The starting design is a 125-residue nanobody that sits against the helices and a strand edge of a PqqD family peptide modification chaperone from Niveispirillum sp. SYP-B3756. All structures and binding outcomes described here are computed, and none has been measured.

Target sequence: MFLLQTGAIMTITSETRISQASPPPLFSEVDDEVVMLDVISGCYYNLDPVGSDIWKRLQNVMSVGELCAALQRDYNADAETIQHDVIPWLDQMLERDLIIIIN

Starting nanobody, numbered sequentially along the chain: QVQLQESGGGLVQAGGSLRLSCAASGRTSSLEAMGWFRKAPGKEREFVAAITWGVGSTYYADSVKGRFAFSRDNAKNTVYLQMNSLKPEDTAVYYCVASRRIPVFLGGAGAYDYWGQGTQVTVSS

Modelled complex:
């Protein structure tokens, strides 16, 4: 169970299931980075290489716990780093409707 | 194409406070995060704090958590670092940083595309 210490993400737990939005935003990949267009706002979003990896994994539904465990392994990052950095990043993606919670 | 200008550094006694400012100019509409790193003599650059531009969430290194407060003024593309309860080990050059990407690991220097020239903070005992 990941403790959500920011009030804005109180509903995310390790059991929360997430995926890319459906349909996904328009995107392309340049130099290992995903660039997306939000057609409503007209804004482009660049994900860094790690964020691009996460977003591509979310082509399939994953729990937050599964995602975090995979990232700990793949990036040799401890649980504290994952909770500090990845959970707020997921909140940003949810806020922008780039990923969704699956019930 | 983004310029970062720091200000507010100086000399302060231990236990004191300083407020750093960083103004971003140029093509700032593409920014997704701003933050602070510091470099002390004989040490590697270390992450201090960051703020995400959209949601406005703030993130702190463990060594400064509870003592430093990061904020932004969206109208002026400016971020502030309020530094309280300063210790001699906080002595460093503080660099404002910014990214046009939505970074995952905020503590990595490679996440940031733009770097200011730095402002010296010196905390005497």
């Amino acid at each position: 169970m990941f403790l959500l210490q920011t009030g804005a993400i109180m509903t995310i737990t390790s059991e929360t299931r997430i995926s890319q939005a459906s349909p996904p935003p328009l995107f392309s990949e340049v130099d290992d980075e995903v660039v997306m267009l939000d057609v409503i706002s007209g804004c482009y979003y660049n994900l860094d290489p790690v964020g691009s990896d996460i977003w591509k994994r979310l082509q399939n539904v994953m729990s937050v716990g599964e995602l975090c465990a995979a990232l700990q392994r793949d990036y040799n990052a401890d649980a504290e780093t994952i909770q500090h950095d990845v959970i707020p990043w997921l909140d940003q993606m949810l806020e922008r409707d780039l990923i969704i919670i699956i019930n | 194409q983004v310029q970062l200008q720091e200000s507010g550094g100086g000399l302060v006694q231990a236990g004191g406070s300083l407020r750093l400012s960083c103004a971003a100019s140029g093509r700032t509409s593409s920014l997704e995060a701003m933050g602070w790193f510091r470099k002390a003599p004989g040490k590697e650059r270390e992450f201090v704090a960051a703020i995400t531009w959209g949601v406005g969430s703030t993130y702190y290194a463990d060594s400064v958590k509870g003592r430093f407060a990061f904020s932004r003024d969206n109208a002026k593309n400016t971020v502030y670092l309020q530094m309280n309860s300063l210790k001699p080990e906080d002595t460093a050059v503080y660099y404002c940083v910014a990214s046009r990407r939505i970074p995952v690991f905020l503590g990595g220097a490679g996440a940031y595309d733009y770097w200011g020239q730095g402002t010296q903070v010196t905390v005497s005992s």

CDR3 makes most of the initial contacts. Binder R101 forms a salt bridge with target E33, I102 pairs backbones with target N46, and V104 and F105 occupy a largely hydrophobic patch including target V50, Y75 and W89.

Round 1 introduces G107->R/G108->R. The first glycine grazes target D85, and the second has no stable partner. Once the arginines are introduced, the predicted interaction strengthens greatly, and this design becomes the running best. R107 lies against target H84 and forms a salt bridge with D85, while R108 hydrogen-bonds to the target backbone at Y75 and N76. Long cationic side chains probably reach polar groups that glycine cannot.

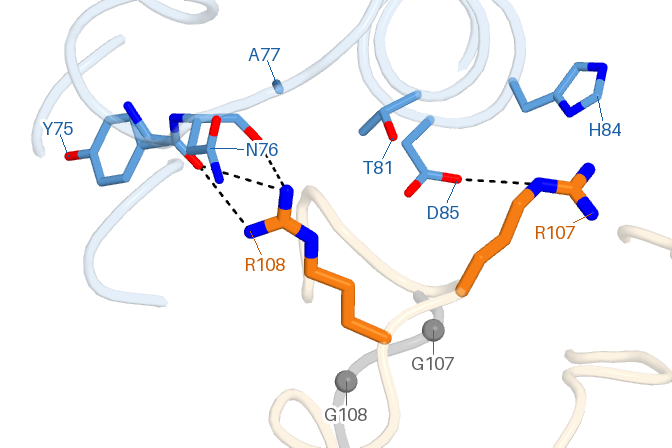
G107->R/G108->R near target Y75, N76, H84 and D85, with old side chains gray, new ones orange and target residues blue. Here and below, any dashes link polar atoms that lie close in one sampled model; the text counts only contacts that most of the models share.

Round 2 tries P103->V/R107->S, replacing a proline that brushes target D48 and W89 and the arginine paired with target D85. Checked in silico, this looks like a downgrade. V103 remains peripheral and S107 hardly reaches D85, so the lost salt bridge is a plausible cause, although the proline may also matter.

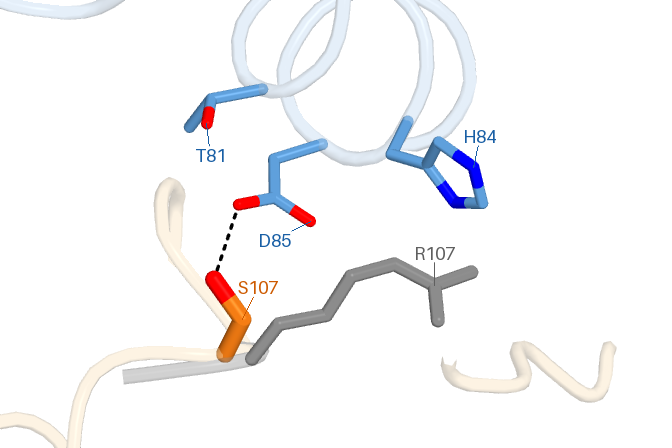
R107->S beside target T81, H84 and D85.

In round 3, R100->S/P103->H alters residues that only skim the target, at N46 and at D48 and W89 respectively. With these changes, the binder is predicted to bind far less avidly. No reliable complex emerges. Such light contacts do not explain the loss, but P103 may help shape CDR3.

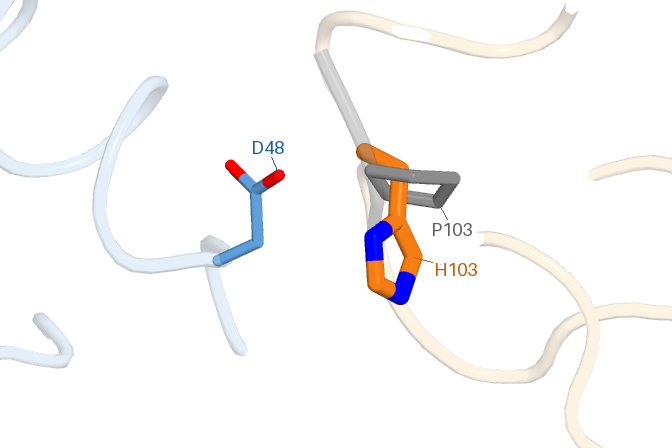
P103->H near target D48.

Round 4 makes Y59->L/I102->K. Y59 contacts target P88 and Q92, while I102 rests on target Y45 and L47. Introduced into this binder, the pair is a large setback for predicted binding. The binder cannot be placed with confidence, perhaps because lysine brings a charge onto a nonpolar surface.

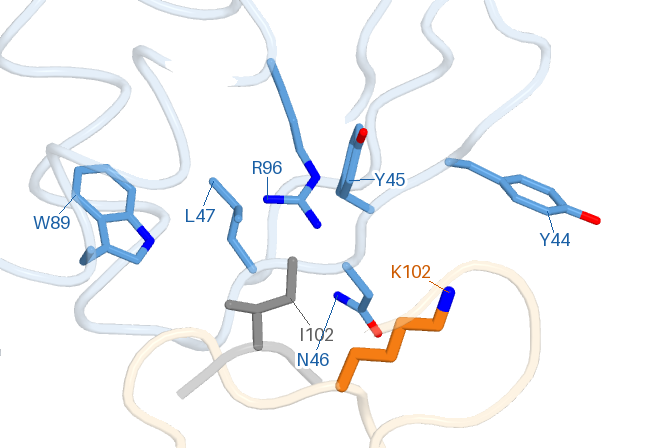
I102->K beside target Y45, N46, L47 and W89.

Round 5, R101->Q/F105->V/R107->Y, replaces the arginines paired with target E33 and D85 and the ring lying among target V50, Y75 and V86. Once these changes are made, the modelled interaction weakens sharply. No dependable pose remains, plausibly because charge pairing and hydrophobic bulk are removed together.

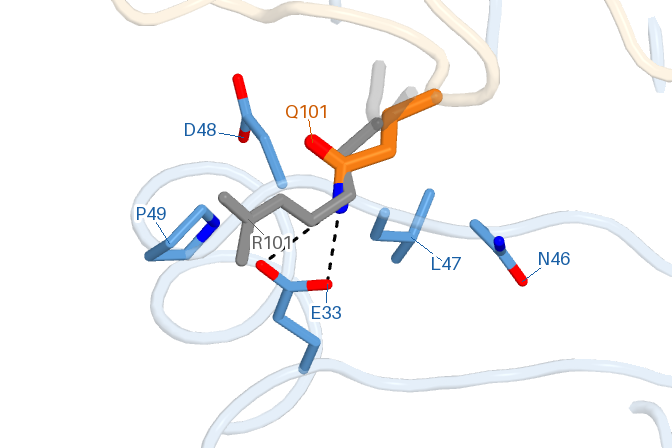
R101->Q near target E33, N46 and D48.

Round 6 tests E32->Q/L106->I. E32 lightly touches target Y44 to N46, and L106 grazes target D85. In silico this looks like an upgrade, and both changes are carried forward. Q32 settles against target N46 and hydrogen-bonds to its backbone, whereas I106 stays marginal. The amide, which can donate a hydrogen bond where glutamate cannot, is the likelier contributor, though it is not tested alone.

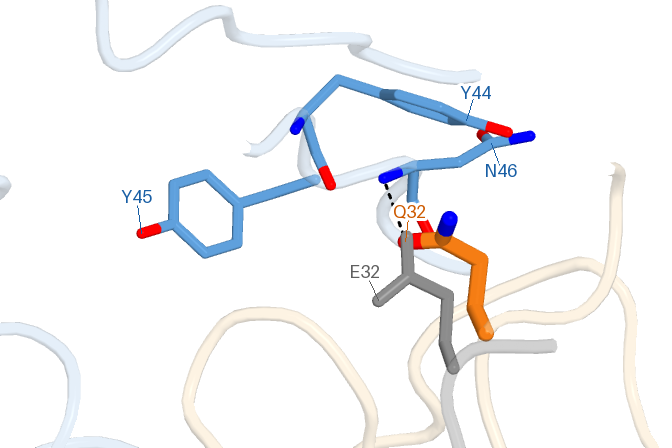
E32->Q beside target Y44, Y45 and N46.

Round 7 combines V55->W/I106->P/R108->L. V55 rests on target Y45, Q92 and R96, I106 skims target D85, and R108 bonds to the target backbone at Y75 and N76. With this combination, the binder is expected to bind less avidly. W55 additionally reaches target W89 and M93, but L108 has no lasting contact and F105 leaves target Y75. Disturbance of CDR3, possibly by proline, may outweigh the added packing.

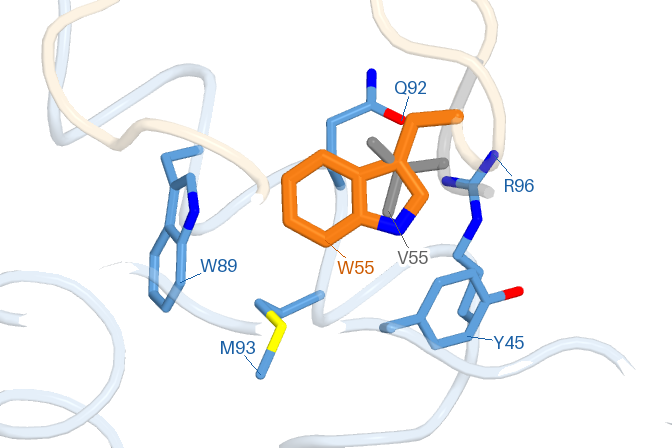
V55->W among target Y45, W89, Q92, M93 and R96.

Round 8 applies V55->I/I102->L/I106->Y/R107->W. V55 and I102 share target Y45, while I106 grazes and R107 pairs with target D85. The set is a major setback for computed binding. L102 keeps the backbone pairing, but I55 and Y106 disengage, and W107 lies on target T81 and D85 without a complementary charge. The losses at 55 and 107 may both contribute.

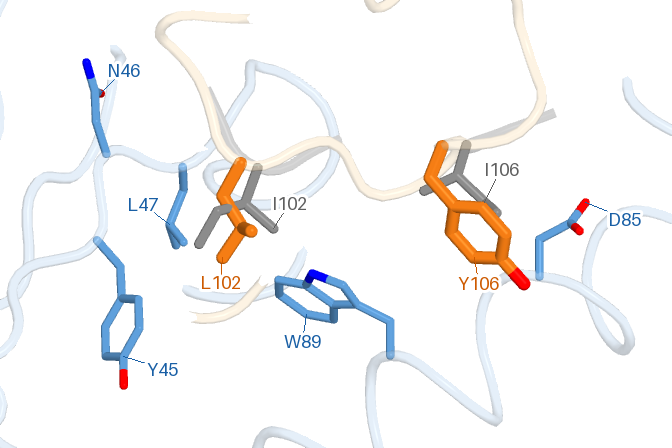
I102->L/I106->Y near target Y45, L47, D85 and W89.

Round 9 brings S57->G/I102->V/F105->L/R108->M. The outgoing residues touch, in order, target Q92, Y45, the patch around V50, and the backbone at Y75 and N76. Once they are replaced, the predicted interaction weakens greatly. G57 and M108 lose the hydrogen bonds, V102 no longer covers target Y45, and L105 retains only target V50. The smaller hydrophobic side chains probably underfill the site.

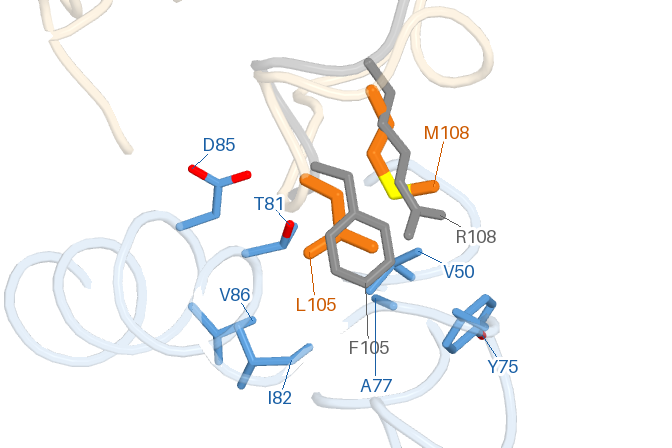
F105->L/R108->M near target V50, Y75, T81 and V86.

Round 10 makes G54->D/V55->W/R100->K. G54 skims target C43, Y45 and R96, V55 lies on target Y45, Q92 and R96, and the R100 backbone bonds to target N46. Checked computationally, this looks like an upgrade and becomes the running best. D54 meets target C43 and Y45, K100 only grazes target N46, and W55 extends to target W89 and M93. The broad ring plausibly covers this surface better than valine, here without the CDR3 changes of round 7.

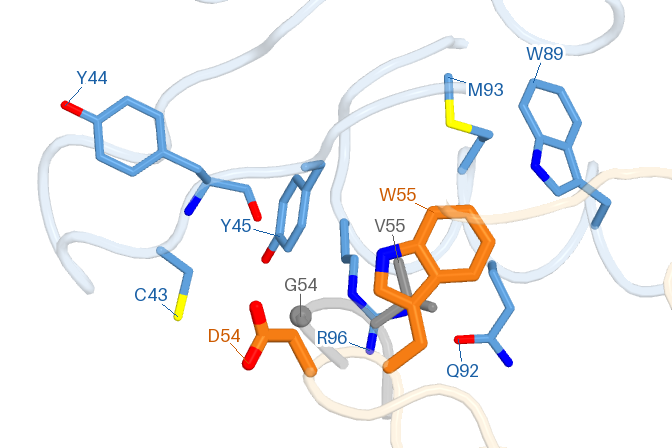
G54->D/V55->W near target C43, Y45, W89 and M93.

Round 11, W55->F/R108->S, exchanges that ring and the arginine bonded to target Y75 and N76. With these changes, the binder is predicted to bind about as before, and the running best stands. F55 preserves the tryptophan's contacts, while S108 has no steady partner. This suggests that a smaller aromatic suffices and that the R108 hydrogen bonds are dispensable here.

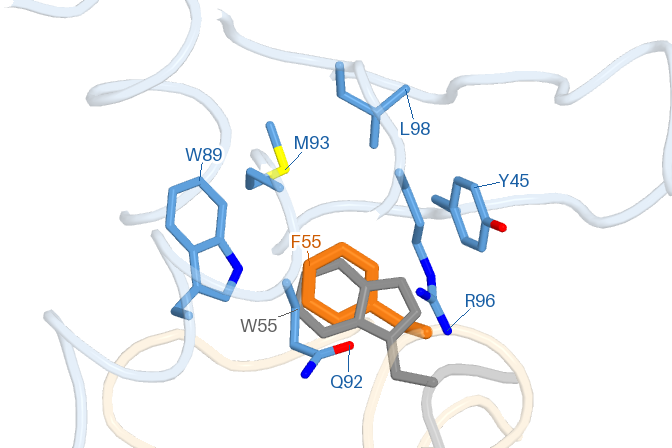
W55->F among target Y45, W89, M93 and R96.

Round 12 introduces W55->T/R101->N/R107->G, replacing the ring on target W89 and M93 and the partners of target E33 and D85. The result is a severe setback for predicted binding. T55 and G107 scarcely touch the target, and N101 bonds to the backbone of target L47 but loses E33. A new salt bridge from binder D54 to target R96 apparently cannot compensate.

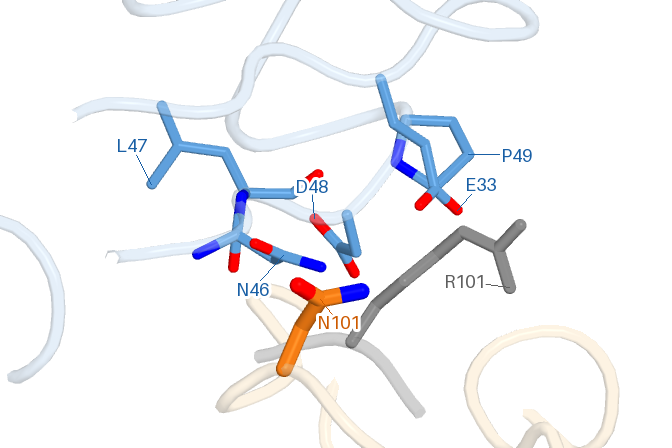
R101->N beside target E33, N46, L47 and D48.

Round 13 tries W55->H/I102->S/F105->I/I106->Y. W55 and I102 cover target Y45, F105 fills the patch around target V50, and I106 brushes target D85. Once these changes are introduced, the computed interaction weakens drastically. No credible arrangement is found, probably because so much nonpolar packing is lost at once.

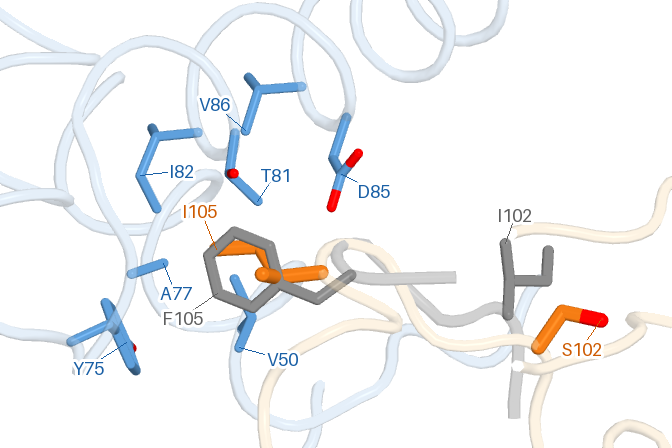
I102->S/F105->I with target V50, Y75, T81 and V86.

Round 14 makes W55->G/I102->L/P103->V/R107->L, at residues that respectively meet target M93, lie on Y45, graze D48 and pair with D85. In silico this looks like a steep downgrade. The binder's placement is uncertain, but removal of the aromatic ring and the positive charge offers a reasonable explanation.

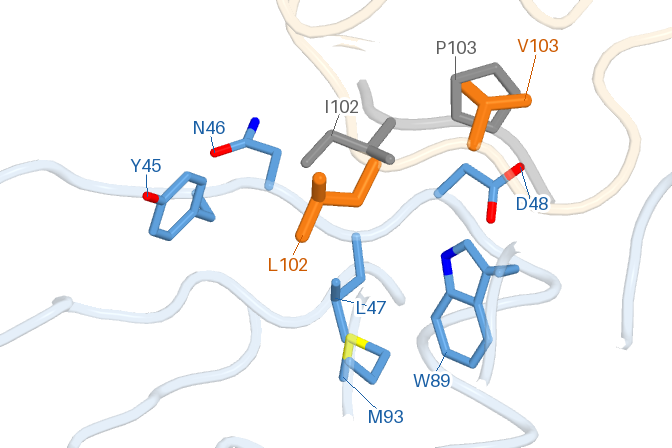
I102->L/P103->V near target Y45, L47, D48 and W89.

Round 15 tests D54->S/V104->T/R107->L. D54 touches target C43 and Y45, V104 nestles among target V50, I54, V86 and W89, and R107 pairs with target D85. With these changes, the binder is expected to bind much less avidly. T104 gains hydrogen bonds to target D48 and G51 but loses I54 and V86, S54 keeps only target Y45, and L107 disengages. The new polar contacts seem a poor exchange for hydrophobic packing and a salt bridge.

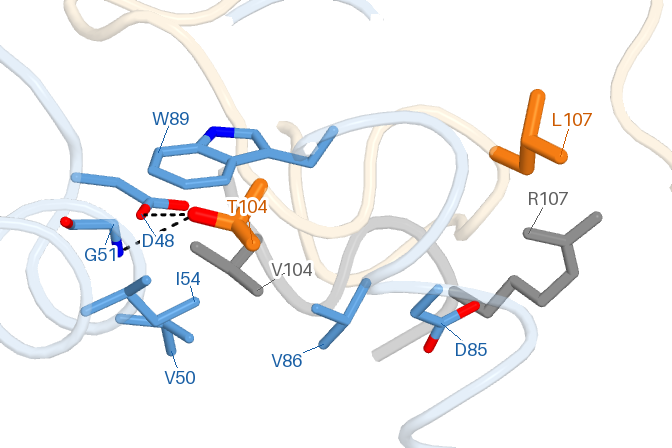
V104->T/R107->L near target D48, G51, I54, D85 and V86.

Round 16 applies T52->I/W53->L/D54->G/A111->S. Only D54 has steady partners, target C43 and Y45. Introduced into this binder, the set improves predicted binding and is kept. None of the new residues engages the target consistently, and binder S57 loses its hydrogen bond to target Q92, so the contacts do not explain the gain.

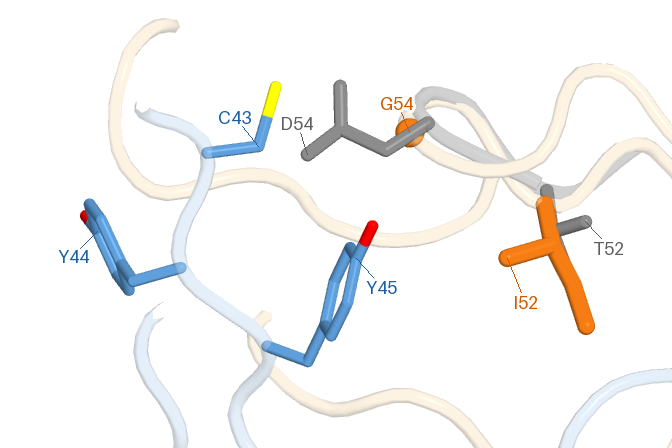
T52->I/D54->G near target C43, Y44 and Y45.

The best design overall is that of round 16, which differs from the start by E32->Q/T52->I/W53->L/V55->W/R100->K/L106->I/G107->R/G108->R/A111->S. Its interface is modelled with confidence, and its predicted binding is far better than that of the starting design.

Final sequence: QVQLQESGGGLVQAGGSLRLSCAASGRTSSLQAMGWFRKAPGKEREFVAAIILGWGSTYYADSVKGRFAFSRDNAKNTVYLQMNSLKPEDTAVYYCVASKRIPVFIRRAGSYDYWGQGTQVTVSS

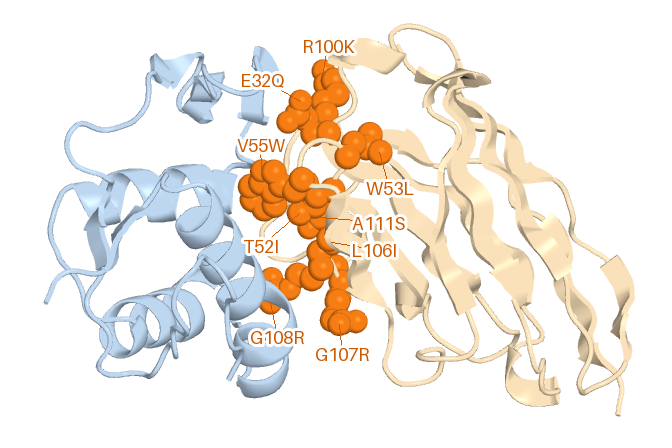
The final complex, with the target pale blue, the binder pale orange and side chains that differ from the start as orange spheres.

Although every change comes bundled with others, the predictions favor a consistent kind of binder. Its hydrophobic centre is I102, backbone-paired with target N46 and D48, together with V104 and F105 on the patch around target V50 and V86. Arginines at 101 and 107 flank this centre and pair with target E33 and D85. An aromatic at 55, tryptophan or phenylalanine, covers target Y45, W89 and M93, and glutamine at 32 bonds to the backbone of target N46, while position 108 appears more tolerant. The predictions disfavor designs that remove either salt bridge, put smaller or polar side chains in the hydrophobic centre, or replace P103.